Q: What is the target, and where does the binder sit on it?

A: It is a pyridoxamine 5'-phosphate oxidase N-terminal domain-containing protein from Frankia. The binder, an antibody Fv, is modelled against a largely hydrophobic patch of strands and neighbouring loops that includes the target's C-terminus.

Q: These are the starting sequences.

Target: MTLIPETHRDLAQNAEVAILTTLGPDGAPQTTAVGYLLDDGVFRISVSSDKQKLKNLQRTPQCSLFLLDITNVYRTVEVRGTAEVILDDDYTWAAKIAESRGRTADDIRKLTPPGEHRYSIAVTPTKVNTFG

Binder: VH: QVQLVQSGAEVKKPGASVKVSCKGSGYTSLIALIHWVRQAPGQRLEWIGEILIILGLPRYNQKFKGRVTLTVDISASTAYMELSSLRSEDTAVYYCARNFLMDFSDWIWGQGTLVTVSS VL: DVVMTQSPLSLPVTPGEPASISCRSSQSFLTKNSLQLFNWYLQKPGQSPQLLIYGASNRASGVPDRFSGSGSGTDFTLKISRVEAEDVGVYYCMQLLQIPRTFGQGTKVEIK

Co-folded model of the target and the binder:
Amino acid sequence: MTLIPETHRDLAQNAEVAILTTLGPDGAPQTTAVGYLLDDGVFRISVSSDKQKLKNLQRTPQCSLFLLDITNVYRTVEVRGTAEVILDDDYTWAAKIAESRGRTADDIRKLTPPGEHRYSIAVTPTKVNTFG
Amino acid sequence: QVQLVQSGAEVKKPGASVKVSCKGSGYTSLIALIHWVRQAPGQRLEWIGEILIILGLPRYNQKFKGRVTLTVDISASTAYMELSSLRSEDTAVYYCARNFLMDFSDWIWGQGTLVTVSS
Amino acid sequence: DVVMTQSPLSLPVTPGEPASISCRSSQSFLTKNSLQLFNWYLQKPGQSPQLLIYGASNRASGVPDRFSGSGSGTDFTLKISRVEAEDVGVYYCMQLLQIPRTFGQGTKVEIK
Repeated sequence: MTLIPETHRDLAQNAEVAILTTLGPDGAPQTTAVGYLLDDGVFRISVSSDKQKLKNLQRTPQCSLFLLDITNVYRTVEVRGTAEVILDDDYTWAAKIAESRGRTADDIRKLTPPGEHRYSIAVTPTKVNTFG
Repeated sequence: QVQLVQSGAEVKKPGASVKVSCKGSGYTSLIALIHWVRQAPGQRLEWIGEILIILGLPRYNQKFKGRVTLTVDISASTAYMELSSLRSEDTAVYYCARNFLMDFSDWIWGQGTLVTVSS
Repeated sequence: DVVMTQSPLSLPVTPGEPASISCRSSQSFLTKNSLQLFNWYLQKPGQSPQLLIYGASNRASGVPDRFSGSGSGTDFTLKISRVEAEDVGVYYCMQLLQIPRTFGQGTKVEIK
């Protein structure tokens, strides 16, 4: 059974915007907007190897993911969890995440700079708070 | 102590626009809303709209549809409210206020900006 | 729009006496999470509003324990166990449940 209360499962599954917070080398937070896919209780995010959020998670896997309802931003889910960073050179996860958002794998290939690699971030929840 | 500092009083003619600024001491958490609220003389508080800082995502009271624009400049830690096509009924003190989406206990308010609309 | 209705609108009190202000919402706060979206503010004379009670029942930082909030559903109450001179001003309830966000009419508390 998920940590997410029934009242907010729709938001956890279908939020248009997720905000990922990671910890930099000095412990300072970095907060960025990301797309995600909730798959079998795991939040999956696609990122290229040049991004600071990936470097942060490779060093410190503790993170949080804040899911908000853009029609009423006080309705939210905060997910605290632990990230696993997984190479995704074949774009398997990138494609799944892109398609869940109405985009294509080719859209994601265009976002990966030359010489950089695609990674999947798998966030396993450890604590969930709900608001609104 | 964190404070919101608003721009000074304005006197405008009907049909003009006004842009009020609201400067914070720095946006240490971008998961925060800036609300805009006005109070006409002797009247209740009236919510104008809000903007989510991290996304620059505004939401408006439909009463002001088409006349209000909310923006934020994160690098300057400053939010703006622009109200166009001013009417005498828009004479009010305009407040900004900040609260966090994840911490409902922390609301701070600007000092208010008097906007007077007279012919 | 969610209508917030305060009673009374004017409340003269003698220092040391209790005061009670009610606020009724046209929309029910059905869950524990939705109660987080109901607040009380105090606007002292000549000042900006300040947060007094958040989430229906929680005192904001620096607010004396003579202030208490309660309620659920559509009916909410702010109580002052013993009014002091510094408590004069206009008290507003606010809902954050829906857009537009709305305030009650205000309750003016003043010393007799």

How are variants compared?

A: Each is built on the template, the best design so far, and ranked against it. The structures, and every verdict on whether binding improves, weakens or holds, come from computation rather than measurement. Numbering runs sequentially along each chain, with no antibody scheme. Binder residues are marked VH or VL.

Q: What does VH N99Q do?

A: It ranks higher and becomes the template. In CDR-H3, both asparagine and glutamine hydrogen-bond to the target's Tyr74 and lie against it, so the longer side chain may simply place its amide better. Elsewhere, VH Leu101 loses contact with target Val73, and VL Gln36 loses a hydrogen bond to the backbone of target Gly132.

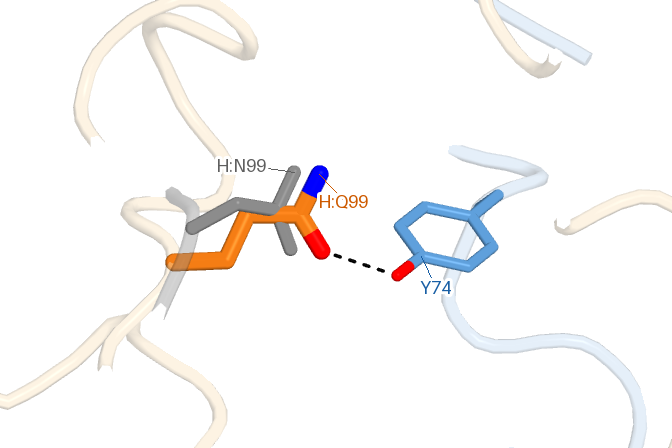
VH N99Q beside Tyr74, with the old side chain gray, the new one orange and target residues blue. Throughout, dashed lines are the polar contacts of just the one model drawn; the text counts only contacts that most of the models share.

Q: And VH M102L, in the same loop?

A: The ranking is about the same, so the template keeps methionine. Both side chains rest against the target's Phe66 and Glu78, which suggests that either hydrophobic shape can cover this spot.

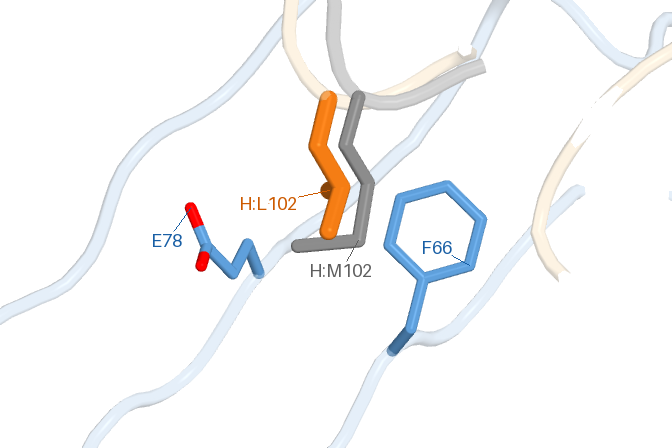
VH M102L with target Phe66 and Glu78.

Q: How does VL N33M fare?

A: It ranks roughly level and is not kept. Methionine at this CDR-L1 position touches the target's terminal Phe131 and Gly132, as asparagine does. The more hydrophobic side chain finds no new partner.

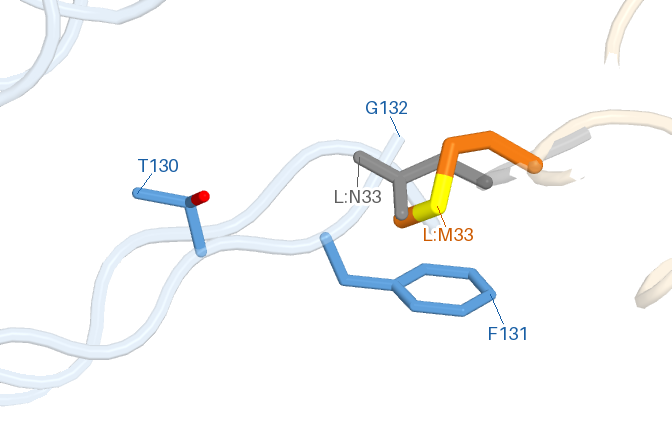
VL N33M near target Thr130, Phe131 and Gly132.

Q: What about VH I54S?

A: That variant ranks lower. The CDR-H2 isoleucine sits against the target's Ile19, which serine only grazes. Replacing a branched hydrocarbon with a small polar group probably gives up useful hydrophobic burial.

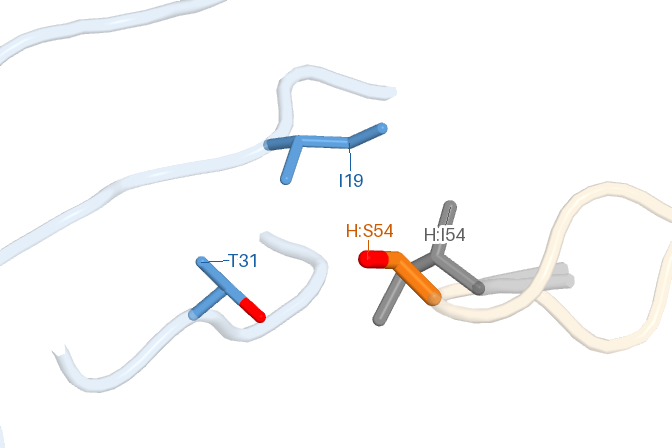
VH I54S with target Ile19 and Thr31.

Q: What happens with VH L101Y?

A: It ranks far lower. The template's CDR-H3 leucine lies against two target rings, Phe66 and Tyr74. With tyrosine, no reliable arrangement of the complex emerges, so its contacts are unknown. The larger, hydroxyl-bearing ring plausibly does not fit the space that leucine fills.

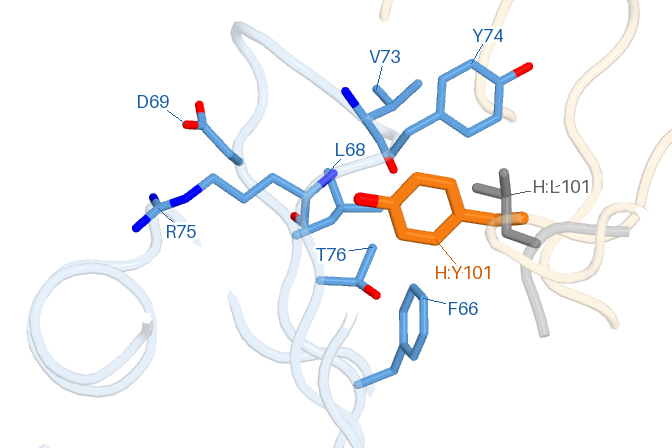
VH L101Y laid onto the template's pose, among target residues including Phe66, Leu68 and Tyr74.

Q: And VH I31L, in CDR-H1?

A: Leucine ranks lower. Isoleucine meets the target's Ile19, Thr31 and Phe66, while leucine keeps Ile19 and Phe66 but misses Thr31. As the two are isomers, the likely cause is shape: moving the branch alters which surface the side chain covers.

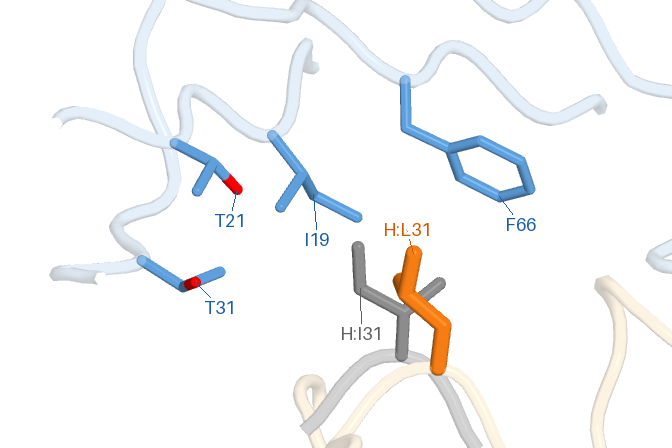
VH I31L with target Ile19, Thr21, Thr31 and Phe66.

Q: Where does VH L55F come out?

A: Lower than the template. This CDR-H2 leucine touches the target's Val17, and phenylalanine reaches both Val17 and Ile70. The contacts do not explain the drop, but they show that touching more of the target need not help.

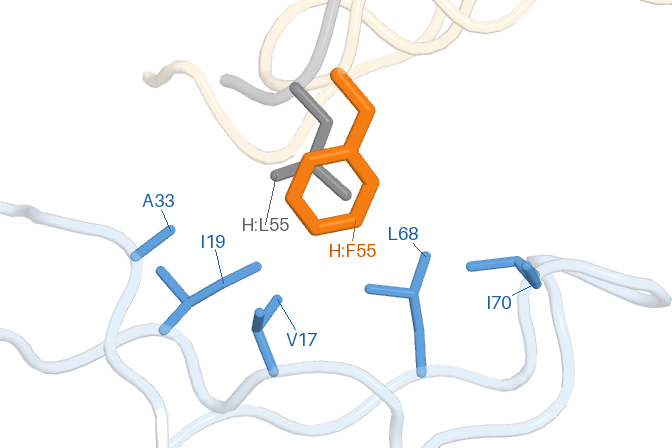
VH L55F near target Val17, Leu68 and Ile70.

Q: What about VH R59F + VH Q99E?

A: The pair ranks about even with the template, and neither change is kept. At VH 59, arginine's hydrogen bond to the backbone of target Ile70 gives way to a ring lying against Ile70 and Val73. Glutamate at VH 99 preserves glutamine's hydrogen bond and packing with target Tyr74.

Nearby, VH Met102 trades target Glu78 for Thr76 and Phe131, VH His35 loses its hydrogen bond to Tyr74, and VL Asn33 loses touch with Gly132. The two changes could each be neutral, or they could offset one another.

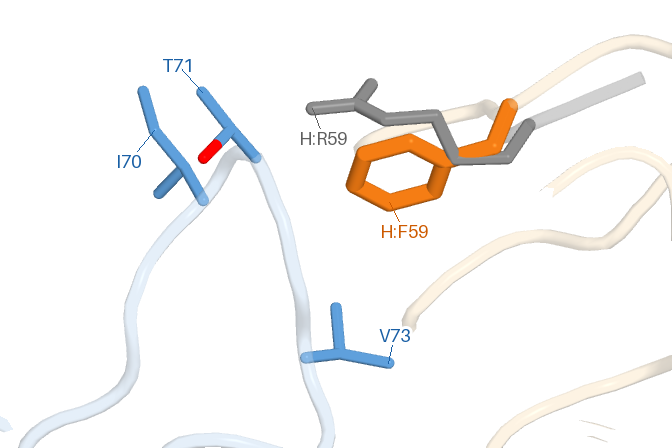
VH R59F with target Ile70, Thr71 and Val73.

Q: How does VL R101Y compare?

A: It ranks lower. Arginine and tyrosine both meet the target's Tyr74 from CDR-L3. Around them, VH Leu101 regains target Val73, while VH Met102 loses Glu78 and VL Asn33 loses Gly132. A rigid ring in place of a flexible, charged chain may unsettle the wider fit.

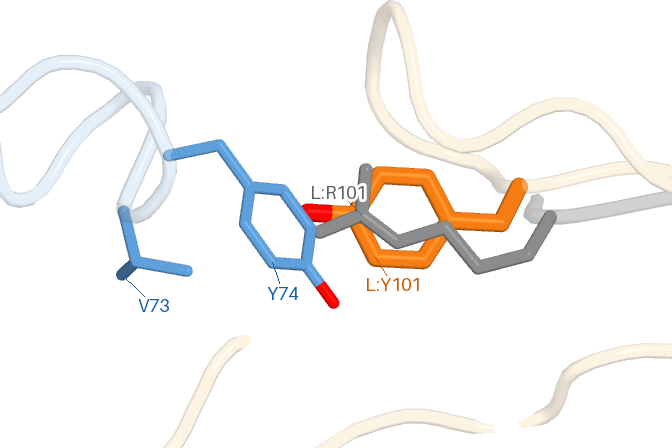
VL R101Y with target Val73 and Tyr74.

Q: And VH L55M + VH L101W?

A: Together they rank far lower. In the template, VH Leu55 touches target Val17, and VH Leu101 touches Phe66 and Tyr74. The variant cannot be placed on the target with confidence. Crowding by tryptophan would agree with the tyrosine result at VH 101, though the methionine's share cannot be separated out.

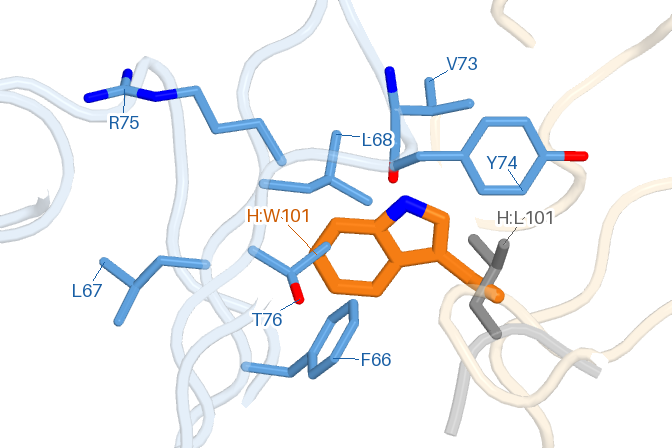
VH L101W laid onto the template's pose, near target Phe66, Leu68, Val73 and Tyr74.

Q: What does VL N33D do?

A: This one ranks higher and joins VH N99Q in the template. Asparagine rests against the target's Phe131 and Gly132; aspartate stays against Phe131 and hydrogen-bonds to the backbone of Gly132. That polar contact, which methionine does not make, may account for the gain, even though VH His35 loses its hydrogen bond to target Tyr74.

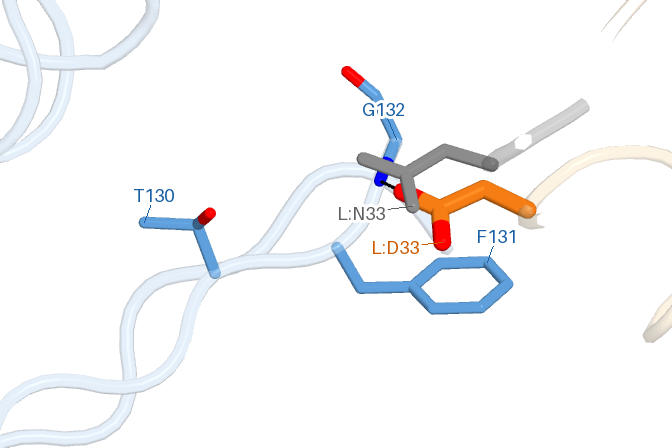
VL N33D with target Thr130, Phe131 and Gly132.

Q: What comes of VH Q99K + VL L37V?

A: A far lower ranking, with no trustworthy model of the complex. In the template, VH Gln99 hydrogen-bonds to target Tyr74, while VL Leu37 in CDR-L1 spans Tyr74 and Phe131. Lysine may bring a positive charge into a confined space, and valine may be too short to bridge the rings. Either or both could be responsible.

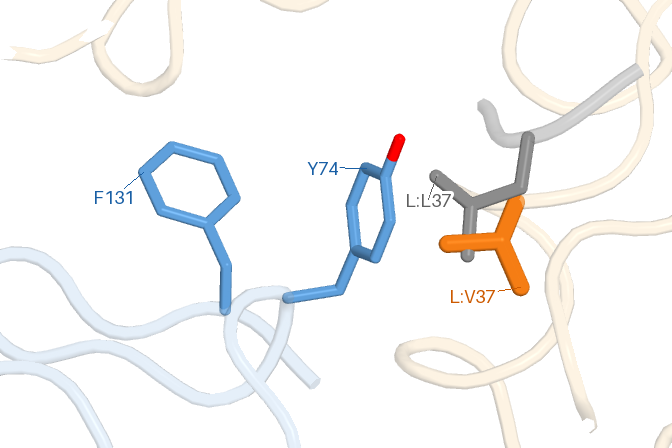
VL L37V with target Tyr74 and Phe131.

Q: How does VH I54S fare on the present template?

A: Again it ranks lower. This time serine keeps isoleucine's contact with target Ile19. In addition, the backbone of VH Thr28 hydrogen-bonds to target Thr31 and VH Ser29 meets target Pro29, while VL Leu37 loses Phe131. The new contacts apparently do not make up for that loss and for serine's smaller nonpolar surface.

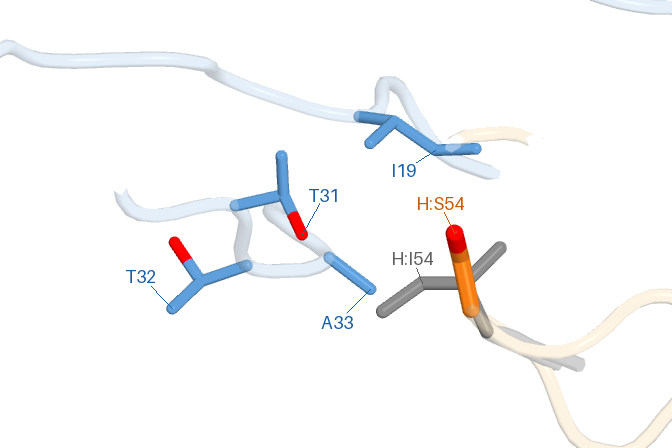
VH I54S with target Ile19, Thr31, Thr32 and Ala33.

Q: And VH F100L + VH M102L?

A: The variant ranks higher, and both CDR-H3 changes enter the template. Neither residue at VH 100 makes lasting contact with the target, and leucine at VH 102 meets target Phe66 and Glu78 as methionine does, so the contacts leave the gain unexplained. VH M102L alone is neutral on an earlier template, which hints at an indirect role for VH 100, perhaps in loop shape, but no variant isolates it.

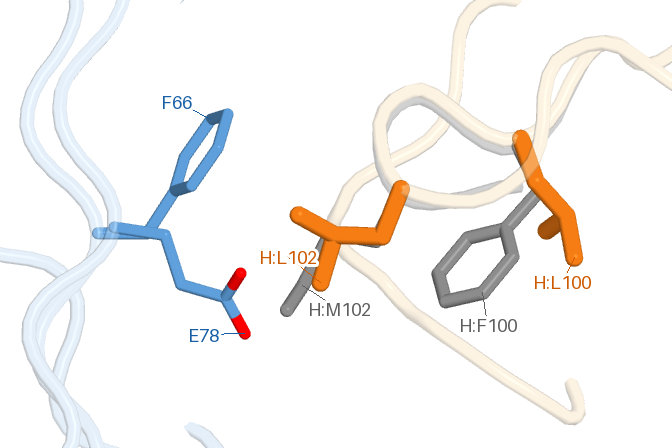
VH F100L + VH M102L with target Phe66 and Glu78.

Q: What about VH R59D?

A: The ranking hardly moves, and arginine stays. Aspartate gives up the hydrogen bond to the backbone of target Ile70 and has no consistent target partner. Since even a charge reversal is tolerated, that bond seems to contribute little.

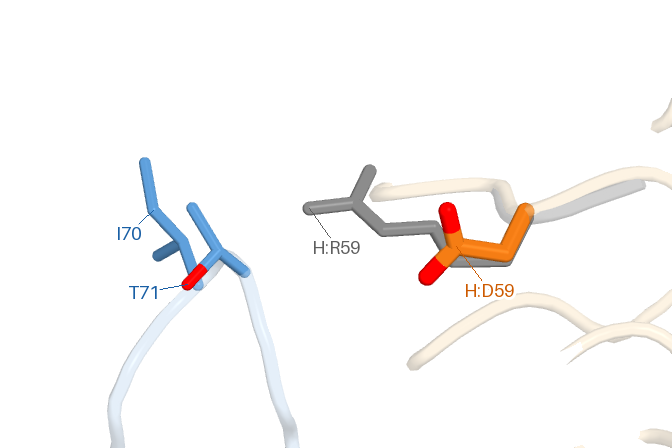
VH R59D near target Ile70 and Thr71.

Q: How does VL Q36Y do?

A: It ranks on a par with the template and is not adopted. Glutamine and tyrosine both lean on the target's Phe131 from CDR-L1, and offering that ring an aromatic neighbour brings no evident advantage.

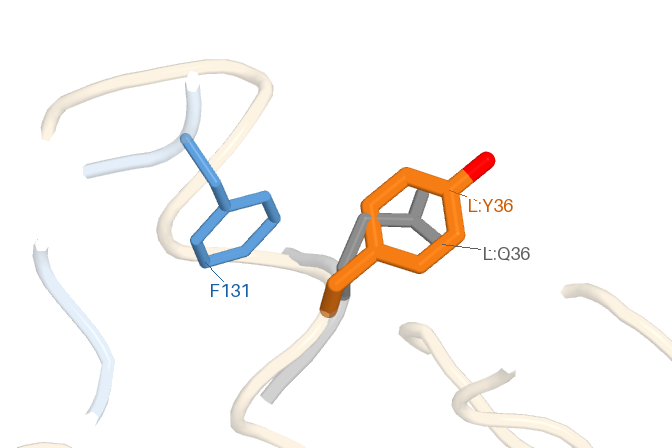
VL Q36Y beside target Phe131.

Q: And VL L37S?

A: Serine ranks far lower. Leucine bridges the target's Tyr74 and Phe131, and without it the prediction settles on no dependable pose. A small polar side chain probably cannot fill the hydrophobic space beside those rings. This single change shows that the position matters in itself, although it does not settle valine's part in the earlier pair.

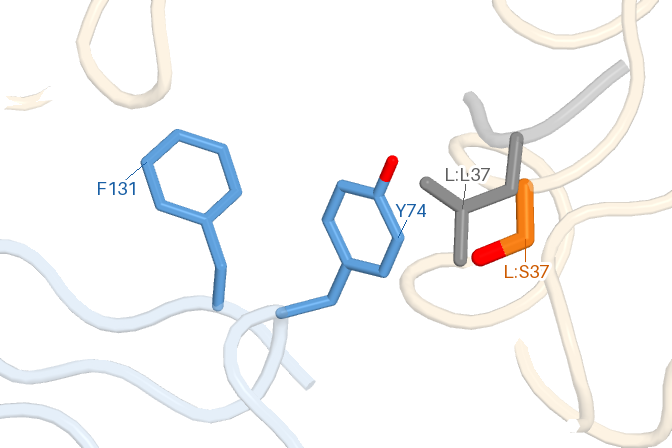
VL L37S with target Tyr74 and Phe131.

Q: Which design is best overall?

A: The one carrying VH N99Q + VH F100L + VH M102L + VL N33D. It ranks far higher than the start, and its interface is predicted with confidence.

Its sequence is: VH: QVQLVQSGAEVKKPGASVKVSCKGSGYTSLIALIHWVRQAPGQRLEWIGEILIILGLPRYNQKFKGRVTLTVDISASTAYMELSSLRSEDTAVYYCARQLLLDFSDWIWGQGTLVTVSS VL: DVVMTQSPLSLPVTPGEPASISCRSSQSFLTKDSLQLFNWYLQKPGQSPQLLIYGASNRASGVPDRFSGSGSGTDFTLKISRVEAEDVGVYYCMQLLQIPRTFGQGTKVEIK

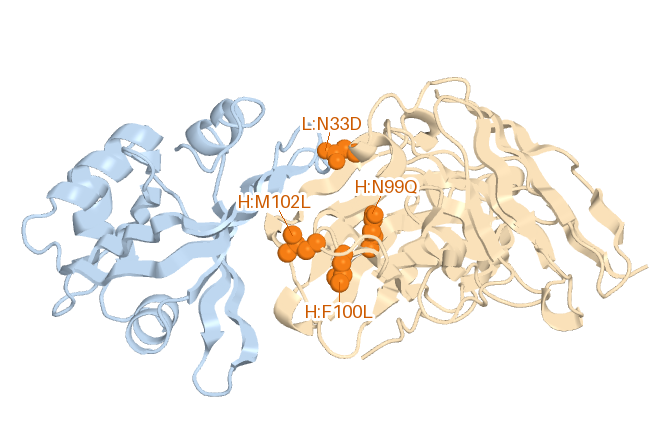
The whole complex, with the target pale blue, the binder pale orange and side chains that differ from the start as orange spheres.

Q: So what does this target want from a binder?

A: The predictions favor a close fit around the target's Tyr74, Phe66 and Phe131. Leucines at VH 101 and VL 37 look especially important, with VH Phe104, VL Leu96 and VL Arg101 also lining Tyr74. Two polar residues are favored: glutamine at VH 99, hydrogen-bonding to Tyr74, and aspartate at VL 33, hydrogen-bonding to the backbone of target Gly132. Leucines at VH 100 and 102 are favored as a pair.

Over the target's Val17 and Ile19, the models prefer branched aliphatic side chains: isoleucine at VH 31 and 54, and leucine at VH 55. VH 59 and VL 36 appear more forgiving.

The predictions argue most strongly against a large aromatic at VH 101 or serine at VL 37, and against lysine at VH 99 combined with valine at VL 37. They also disfavor serine at VH 54, leucine at VH 31, phenylalanine at VH 55 and tyrosine at VL 101. On this surface, matching side-chain shape seems to count for more than adding bulk.